The target is a lactococcin 972 family bacteriocin from Paenibacillus, possibly just one domain of it: MKKSMKLMLSSSLLSIALLATAVPGFADSVGKTSGGWSESEGYYTNSSTSELRLSVMASSSPDEHHGERKTRDALDNSGDIESAAYGYTVWKNVLHYTTAQMEDNKGTVRTTSGRQWGTGGTTAQSPWYRPGIFENSEARTYWGK

The starting binder is an antibody Fv with a heavy and a light chain: VH: EVQLQQSGAELVRPGALVKLSCKASGFSITNYNIHWVKQRPEQGLELIGWINPNLGFTIYDPKFQDKASITADTSSNTAYLQLSSLTSEDTAVYYCARQYYIYLDYWGQGTTLTVSS VL: DIKMTQSPSSMSASLGESVTITCKASRDIEKYLSWYQQKPWKSPKTLIYYADNLADGVPSRFSGSGSGQDYSLTISSLESDDTATYYCLQSDSPLFTFGSGTKLELK

In silico complex, binder last:
Amino acid sequence: MKKSMKLMLSSSLLSIALLATAVPGFADSVGKTSGGWSESEGYYTNSSTSELRLSVMASSSPDEHHGERKTRDALDNSGDIESAAYGYTVWKNVLHYTTAQMEDNKGTVRTTSGRQWGTGGTTAQSPWYRPGIFENSEARTYWGK
Amino acid sequence: EVQLQQSGAELVRPGALVKLSCKASGFSITNYNIHWVKQRPEQGLELIGWINPNLGFTIYDPKFQDKASITADTSSNTAYLQLSSLTSEDTAVYYCARQYYIYLDYWGQGTTLTVSS
Amino acid sequence: DIKMTQSPSSMSASLGESVTITCKASRDIEKYLSWYQQKPWKSPKTLIYYADNLADGVPSRFSGSGSGQDYSLTISSLESDDTATYYCLQSDSPLFTFGSGTKLELK
Repeated sequence: MKKSMKLMLSSSLLSIALLATAVPGFADSVGKTSGGWSESEGYYTNSSTSELRLSVMASSSPDEHHGERKTRDALDNSGDIESAAYGYTVWKNVLHYTTAQMEDNKGTVRTTSGRQWGTGGTTAQSPWYRPGIFENSEARTYWGK
Repeated sequence: EVQLQQSGAELVRPGALVKLSCKASGFSITNYNIHWVKQRPEQGLELIGWINPNLGFTIYDPKFQDKASITADTSSNTAYLQLSSLTSEDTAVYYCARQYYIYLDYWGQGTTLTVSS
Repeated sequence: DIKMTQSPSSMSASLGESVTITCKASRDIEKYLSWYQQKPWKSPKTLIYYADNLADGVPSRFSGSGSGQDYSLTISSLESDDTATYYCLQSDSPLFTFGSGTKLELK
């Protein structure tokens, strides 16, 4: 239990610790704050160098971000399980997005909601994905402005 | 069957105001962003803006922000584009389109607006 | 505000040829790009979404590719029914942006 949680947190912490130099969740938003969630990495925040210096004086992150995997039985009666990524972001008075996507075991995006833009609250759910036999898929969400 | 049925052609004078409609059938507009697209004669497609009918949230291209008003009536399943202070530059075909995640999957047939003195 | 630079603006090609139309975004758009076909006097029709996914009912001679800022639509084995104007659309920013269009004519 503790070892499983540490491994999951270690994977997330390693991703967060490396995000300062190698940014898998950094969506090429130079000068903008972003972040996300994934099943393997947990929650994280990306920041540019210029945004880090200003974050104390302005809202630099959302009030809330949530990500999760949803599952369903496939609609074709095959008995297969399909998954979607779901997330939401609350960020008062800020135009922002939430993105939700399913990735395969190689990190390839298989389904995506795209950026769901709004102010206050935004939600996103990816199209449903049916992984291959023995494939471990990854649910992932993003937020940014 | 998913359809977006737009209102008929309009011939109006400069300075007038017009309200174009886009009625959805086969789906509820509360679940989709509805985009409005302008196409002047022999020119390309230009996005005006879009609405989230569930939230009433809208986004406009800055060049249309003082020209266009996008609204929706969820009880009639209809989106609207209002254009004010019409000039000859507003002569175009106007399309509504439904956003499905990351692309526009269904389009209305278009409404031709002619602004002529 | 993302600018989409589409080229060429027009082209002519023969039946059975393969043609490629390109779009370049002013910044990385993370494959949030779709392609549309518009025939004269008709509304646009979706061909490709997420850079390289074929929309339902679209012939497999249409294909998309690209990532980052650079994207392409390829039409192999041209048919007479392919005479149309083609547009790309980015969907990464709050306001989607069309390319300027490519008018394809058959010789």

Residues are numbered sequentially along each chain, not by an antibody scheme. Every structure here is computed, and every statement about binding comes from a prediction of the interface, not from a measurement.

In the starting model, heavy W50, F57 and I59 of CDR-H2 cover a patch formed by target L95, W117, G118 and T119. In CDR-H3, heavy Y101 lies against target S113, S126 and P127, and heavy I102 meets target T112. Light E30 and D92 both form salt bridges with target R115. Light Y32 rests on target G114 and R115, light Y50 on target V109 and T112, and light P94 on target L95 and W117. Each round is built on the current lead and compared with it, beginning with this design.

What happens with light Y32→S in CDR-L1 and light D92→Y and P94→Y in CDR-L3?

Result: a large predicted loss, and the starting design remains the lead. The variant has no reliable pose, so its contacts are unknown. Serine gives up the ring that lay on target G114 and R115, and tyrosine at light 92 cannot form the salt bridge to that arginine. The other new tyrosine may crowd target L95 and W117.

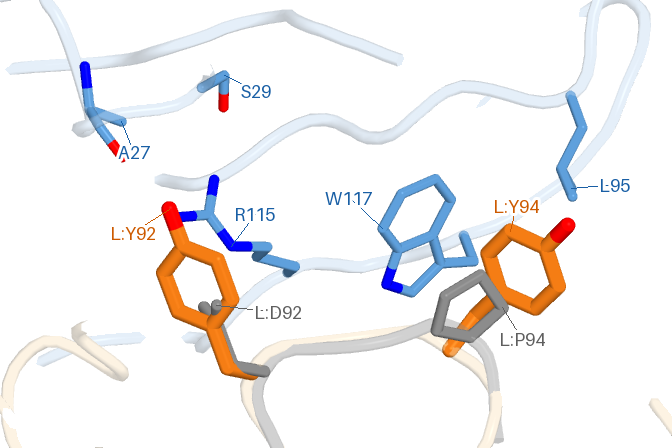
Light P94→Y and D92→Y, overlaid on the earlier pose near target L95, R115 and W117, with old side chains gray, new ones orange and target residues blue. Here and below, any dashes link polar atoms that lie close in one sampled model; the text counts only contacts that most of the models share.

How does the design respond to heavy Y101→Q, light Y32→M and light Y50→F?

Result: it ranks about the same, and the lead is unchanged. In a shifted pose, heavy Q101 keeps target S113 and P127, loses S126, and makes backbone hydrogen bonds with target Q116 and Q125. Light M32 touches only target G114, while light D92 gains a backbone bond to target W117. Light F50 still covers target V109 and T112, suggesting that the hydroxyl is dispensable. New polar contacts may offset the lost packing.

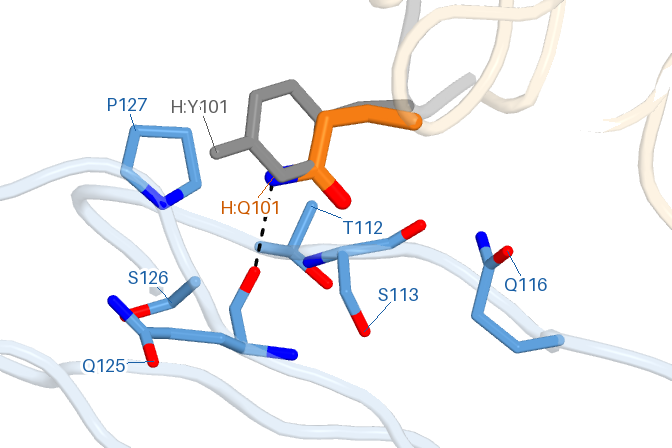
Heavy Y101→Q among target S113, Q116, Q125, S126 and P127.

What comes of heavy F57→Y, heavy Y101→D and light D92→E?

Result: these replacements are predicted to weaken binding greatly and are dropped. No dependable pose emerges. Aspartate puts a short, charged group where a ring lay against target S113, S126 and P127. The added hydroxyl near target L95, or the longer acid at target R115, could also contribute.

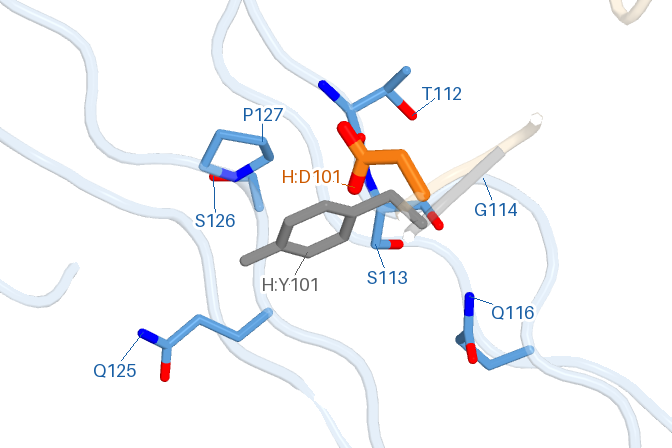
Heavy Y101→D beside target S113, Q116, S126 and P127.

What do heavy L55→I in CDR-H2 and heavy I102→Y in CDR-H3 do?

Result: a large predicted gain, making this the current lead. Heavy I102 reached only target T112, whereas tyrosine extends across T112, S113 and G114. A flat ring plausibly suits this stretch, where small side chains leave the backbone accessible. The pose shifts, and heavy Y101 gains a backbone hydrogen bond with target Q116. Heavy 55 makes no steady contact in either form, so the tyrosine is the likelier cause, though it is not tested alone.

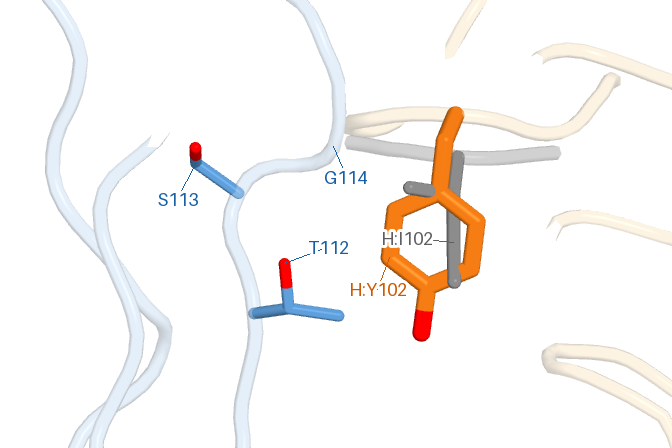
Heavy I102→Y beside target T112, S113 and G114.

How do heavy N31→Q, heavy N54→K and light D92→N fare?

Result: the design ranks better and becomes the current lead, with all three carried forward. Light D92 had been holding target R115 through a salt bridge alone. Asparagine gives up the charge but packs against the arginine and forms hydrogen bonds with it, including through the backbone. With light E30 still supplying a negative charge, a neutral amide may fit better here. The heavy replacements, in CDR-H1 and CDR-H2, have no lasting target contact before or after, and their share is unknown.

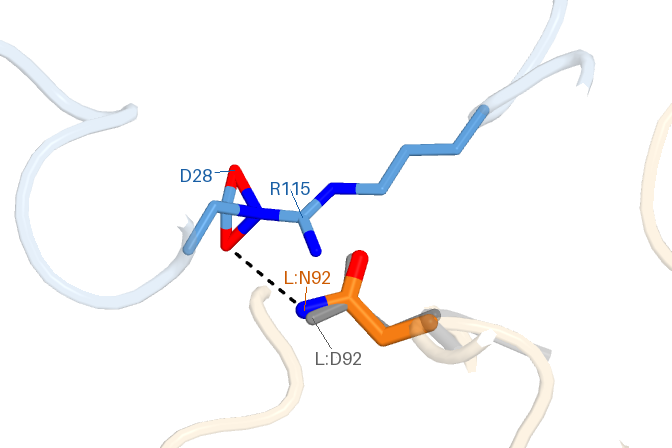
Light D92→N with target R115 and D28.

What follows from heavy Y101→F, light Y32→N and light P94→E?

Result: the variant ranks far worse and is set aside. The model cannot place it with confidence. In the lead, light Y32 now hydrogen bonds to target T112 and lies against T112 and G114, a span asparagine may be too short to cover. Glutamate brings a charge to the hydrophobic target L95 and W117. Heavy 101 keeps its ring, losing only the hydroxyl.

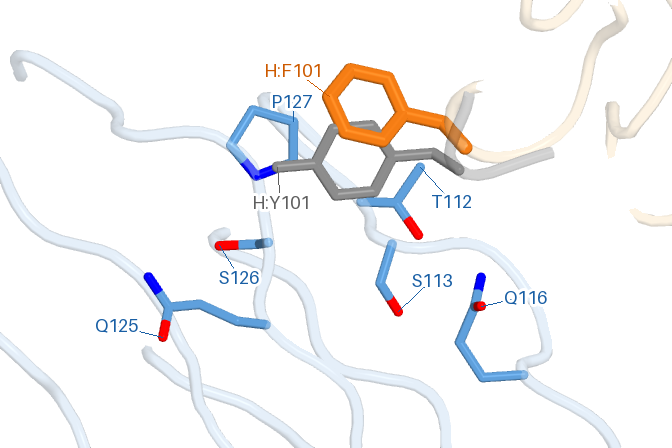
Heavy Y101→F, overlaid on the earlier pose near target S113, Q116, S126 and P127.

What is the effect of heavy I55→L, light K31→G and light P94→A?

Result: predicted binding is essentially unchanged, so the lead stays. The pose moves, and light A94 keeps contact with target W117 while losing L95, so a small nonpolar residue appears acceptable there. Neither heavy 55 nor light 31 touches the target steadily, before or after. That leucine can return at heavy 55 supports the view that heavy Y102 drove the earlier gain.

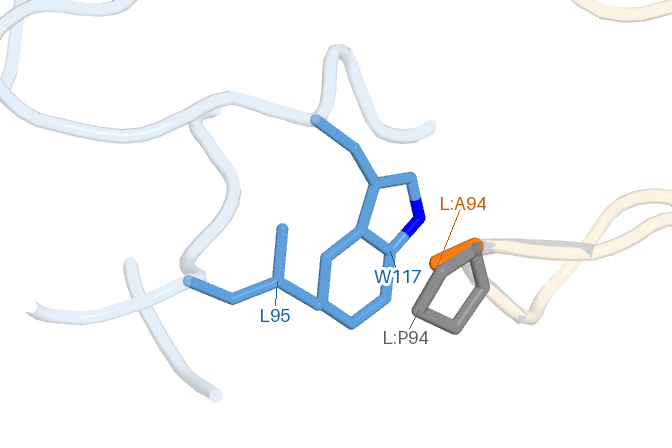
Light P94→A near target L95 and W117, with the old binder overlaid on the new pose.

What about light E30→Q in CDR-L1 with light S93→R in CDR-L3?

Result: the pair is expected to reduce affinity sharply and is not kept. There is no trustworthy pose to inspect. Glutamine removes the lead's salt bridge to target R115, and a long, positive arginine replaces a serine that only grazed target W117. Both make the surface facing target R115 more positive, which is probably unfavorable.

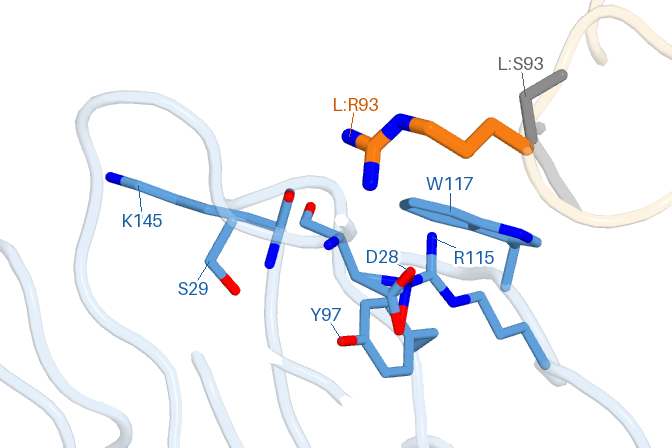
Light S93→R, overlaid on the earlier pose near target D28, Y97, R115 and W117.

How does the lead take heavy I59→E, heavy Y102→S and light P94→W?

Result: a large predicted loss, leaving the lead in place. The binder's position becomes uncertain, and each replacement offers a possible reason. Glutamate substitutes a charge for hydrophobic contact with target L95, serine removes the ring spanning target T112 to G114, and tryptophan may be too bulky where proline met target L95 and W117.

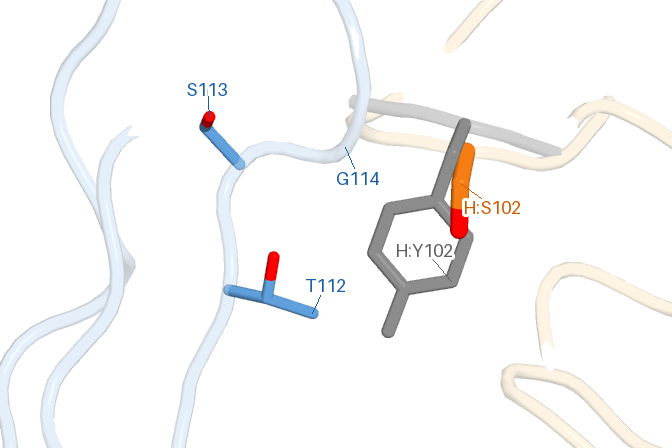
Heavy Y102→S, overlaid on the earlier pose beside target T112, S113 and G114.

What do heavy F57→Y and light S93→K bring?

Result: they are predicted to weaken binding substantially, and neither is retained. No convincing pose is found. Heavy F57 lay on target L95, G118 and T119, where an added hydroxyl may fit poorly. Lysine, like the earlier arginine at light 93, places a long positive side chain by target W117 and near R115. Either could be responsible.

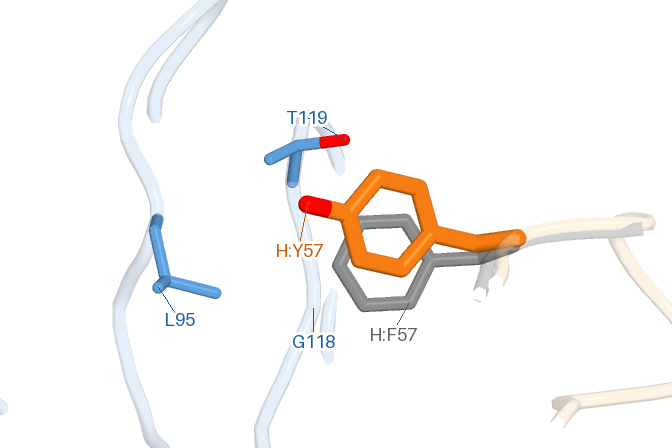
Heavy F57→Y, overlaid on the earlier pose beside target L95, G118 and T119.

Where do heavy Q99→K in CDR-H3 and light S93→A leave the design?

Result: it ranks about level with the current lead, which stands. Heavy K99 forms a hydrogen bond with target Q116, which glutamine only brushed, and light A93 skims target W117 much as serine did. As the pose shifts, light N92 trades its backbone bond with target R115 for one with W117, and heavy F57 loses target L95. The gains and losses seem to cancel.

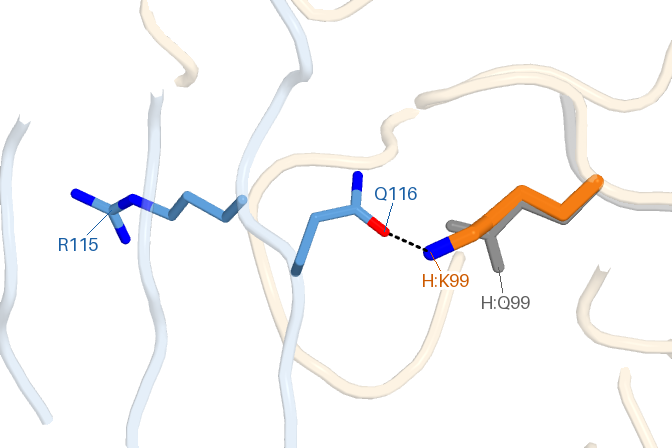
Heavy Q99→K beside target R115 and Q116.

What happens when heavy Y101→W is paired with light N92→S?

Result: affinity is expected to fall steeply, and the lead is kept. The variant does not settle into a clear pose. Tryptophan may be too large for the place tyrosine fills against target S113, S126 and P127. Serine is shorter than asparagine and may not reproduce its packing and hydrogen bonds with target R115.

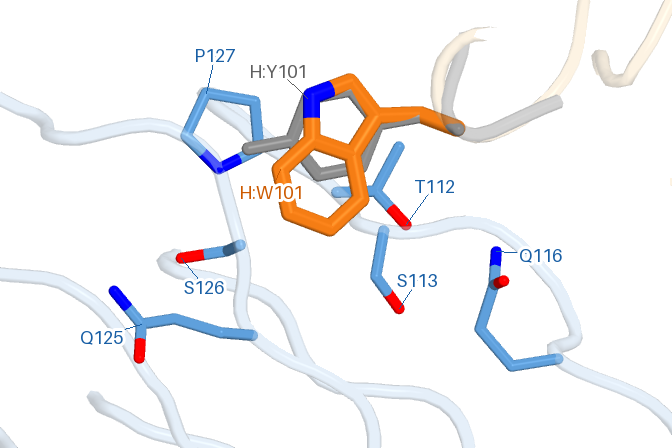
Heavy Y101→W, overlaid on the earlier pose near target S113, Q116, S126 and P127.

How do heavy Y102→R and light Y50→E in CDR-L2 compare with the lead?

Result: they rank far worse and are discarded. No reliable arrangement is predicted. The two tyrosines together covered target V109 and T112 to G114, an uncharged surface. Charged side chains would probably pay a cost for shedding water there, while losing the broad contact of the rings.

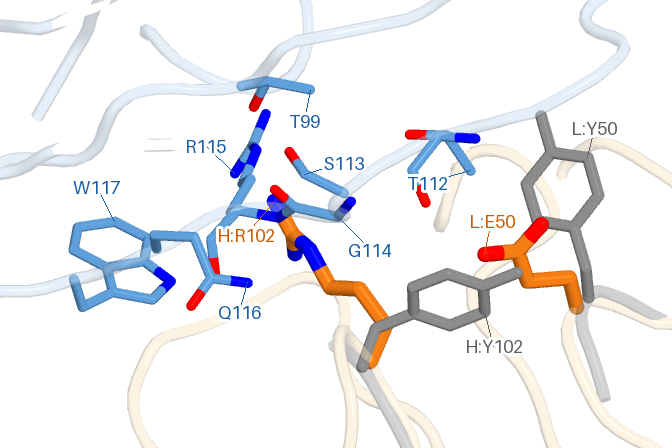
Heavy Y102→R and light Y50→E, overlaid on the earlier pose near target T112, S113, G114 and R115.

What comes of heavy F57→L, light E30→R and light N92→A?

Result: the predicted loss is large, and the lead does not change. The pose is too uncertain to read. Arginine turns the salt bridge with target R115 into a likely repulsion, and alanine has no side-chain group to hydrogen bond with it. Leucine also offers less flat surface than phenylalanine to target L95, G118 and T119.

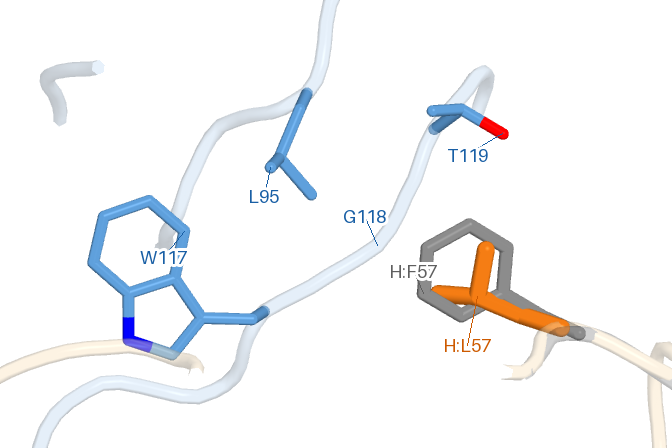
Heavy F57→L, overlaid on the earlier pose near target L95, W117, G118 and T119.

What is the effect of heavy F57→Y, light Y50→L and light N92→D?

Result: this set is predicted to weaken binding greatly and is not carried forward. Heavy Y57 keeps target G118 and T119 but loses L95, and light L50 keeps target T112 but loses V109. Light D92 still packs against target R115 and regains the salt bridge, but lacks asparagine's hydrogen bonds. The extra charge pair apparently does not make up for those bonds and the lost hydrophobic contact.

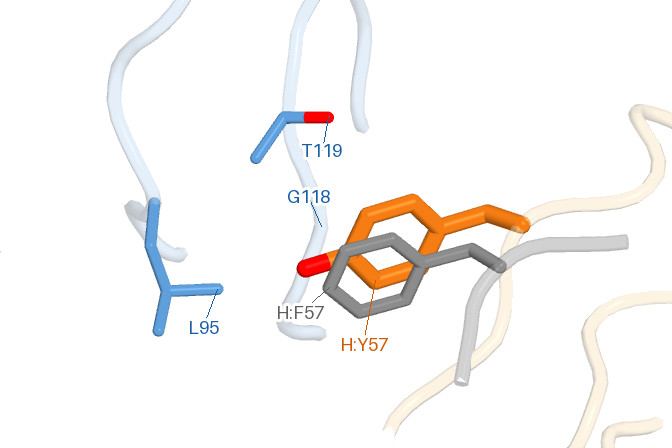
Heavy F57→Y beside target L95, G118 and T119.

How does the design fare with light E30→N and light P94→L?

Result: it ranks far worse, so the lead holds. The model gives no firm placement. Asparagine removes the charge that paired with target R115. Leucine is hydrophobic like target L95 and W117, but is bulkier than proline and may not fit between them.

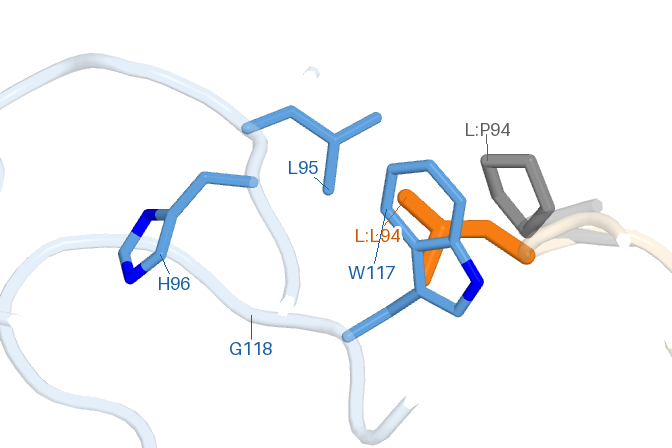
Light P94→L, overlaid on the earlier pose near target L95, H96 and W117.

What do light Y32→M and light P94→Q do?

Result: a large predicted loss, and both are dropped. Again the pose is unresolved. Methionine cannot make tyrosine's hydrogen bond to target T112, and glutamine puts a longer, polar side chain against target L95 and W117. Methionine was tolerated earlier, which points toward the glutamine, but that was on a different lead with different accompanying replacements.

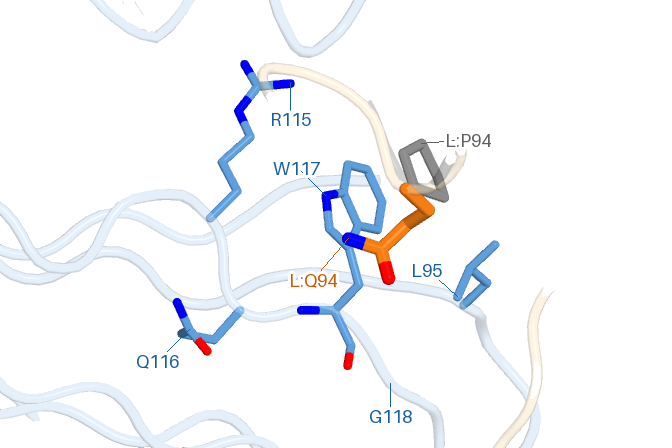
Light P94→Q, overlaid on the earlier pose near target L95, R115 and W117.

The best design overall comes from the fifth round and carries heavy N31→Q, N54→K, L55→I and I102→Y with light D92→N. It ranks far better than the start and has a confidently predicted interface.

Its sequence is: VH: EVQLQQSGAELVRPGALVKLSCKASGFSITQYNIHWVKQRPEQGLELIGWINPKIGFTIYDPKFQDKASITADTSSNTAYLQLSSLTSEDTAVYYCARQYYYYLDYWGQGTTLTVSS VL: DIKMTQSPSSMSASLGESVTITCKASRDIEKYLSWYQQKPWKSPKTLIYYADNLADGVPSRFSGSGSGQDYSLTISSLESDDTATYYCLQSNSPLFTFGSGTKLELK

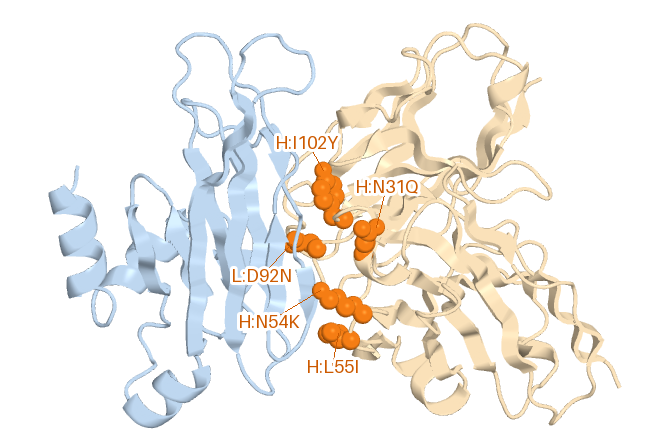
The final complex, with the target pale blue, the binder pale orange and side chains that differ from the start shown as orange spheres.

What does this target want from a binder?

The predictions favor aromatic cover along target V109 to G114, with tyrosine at heavy 102 and light 32 and a ring at light 50. Heavy 101, against target S113, S126 and P127, suits tyrosine and appears to accept glutamine. At target R115, the favored pairing is an acid at light 30 with asparagine at light 92. The patch around target L95 and W117 is best served by heavy W50, F57 and I59, with a small proline or alanine at light 94.

The predictions argue against losing the light 30 charge, putting lysine or arginine at light 93, enlarging light 94, changing heavy F57, or placing charges on the hydrophobic contacts. Since every round combines replacements, these preferences are inferred from patterns and are not established for any single residue.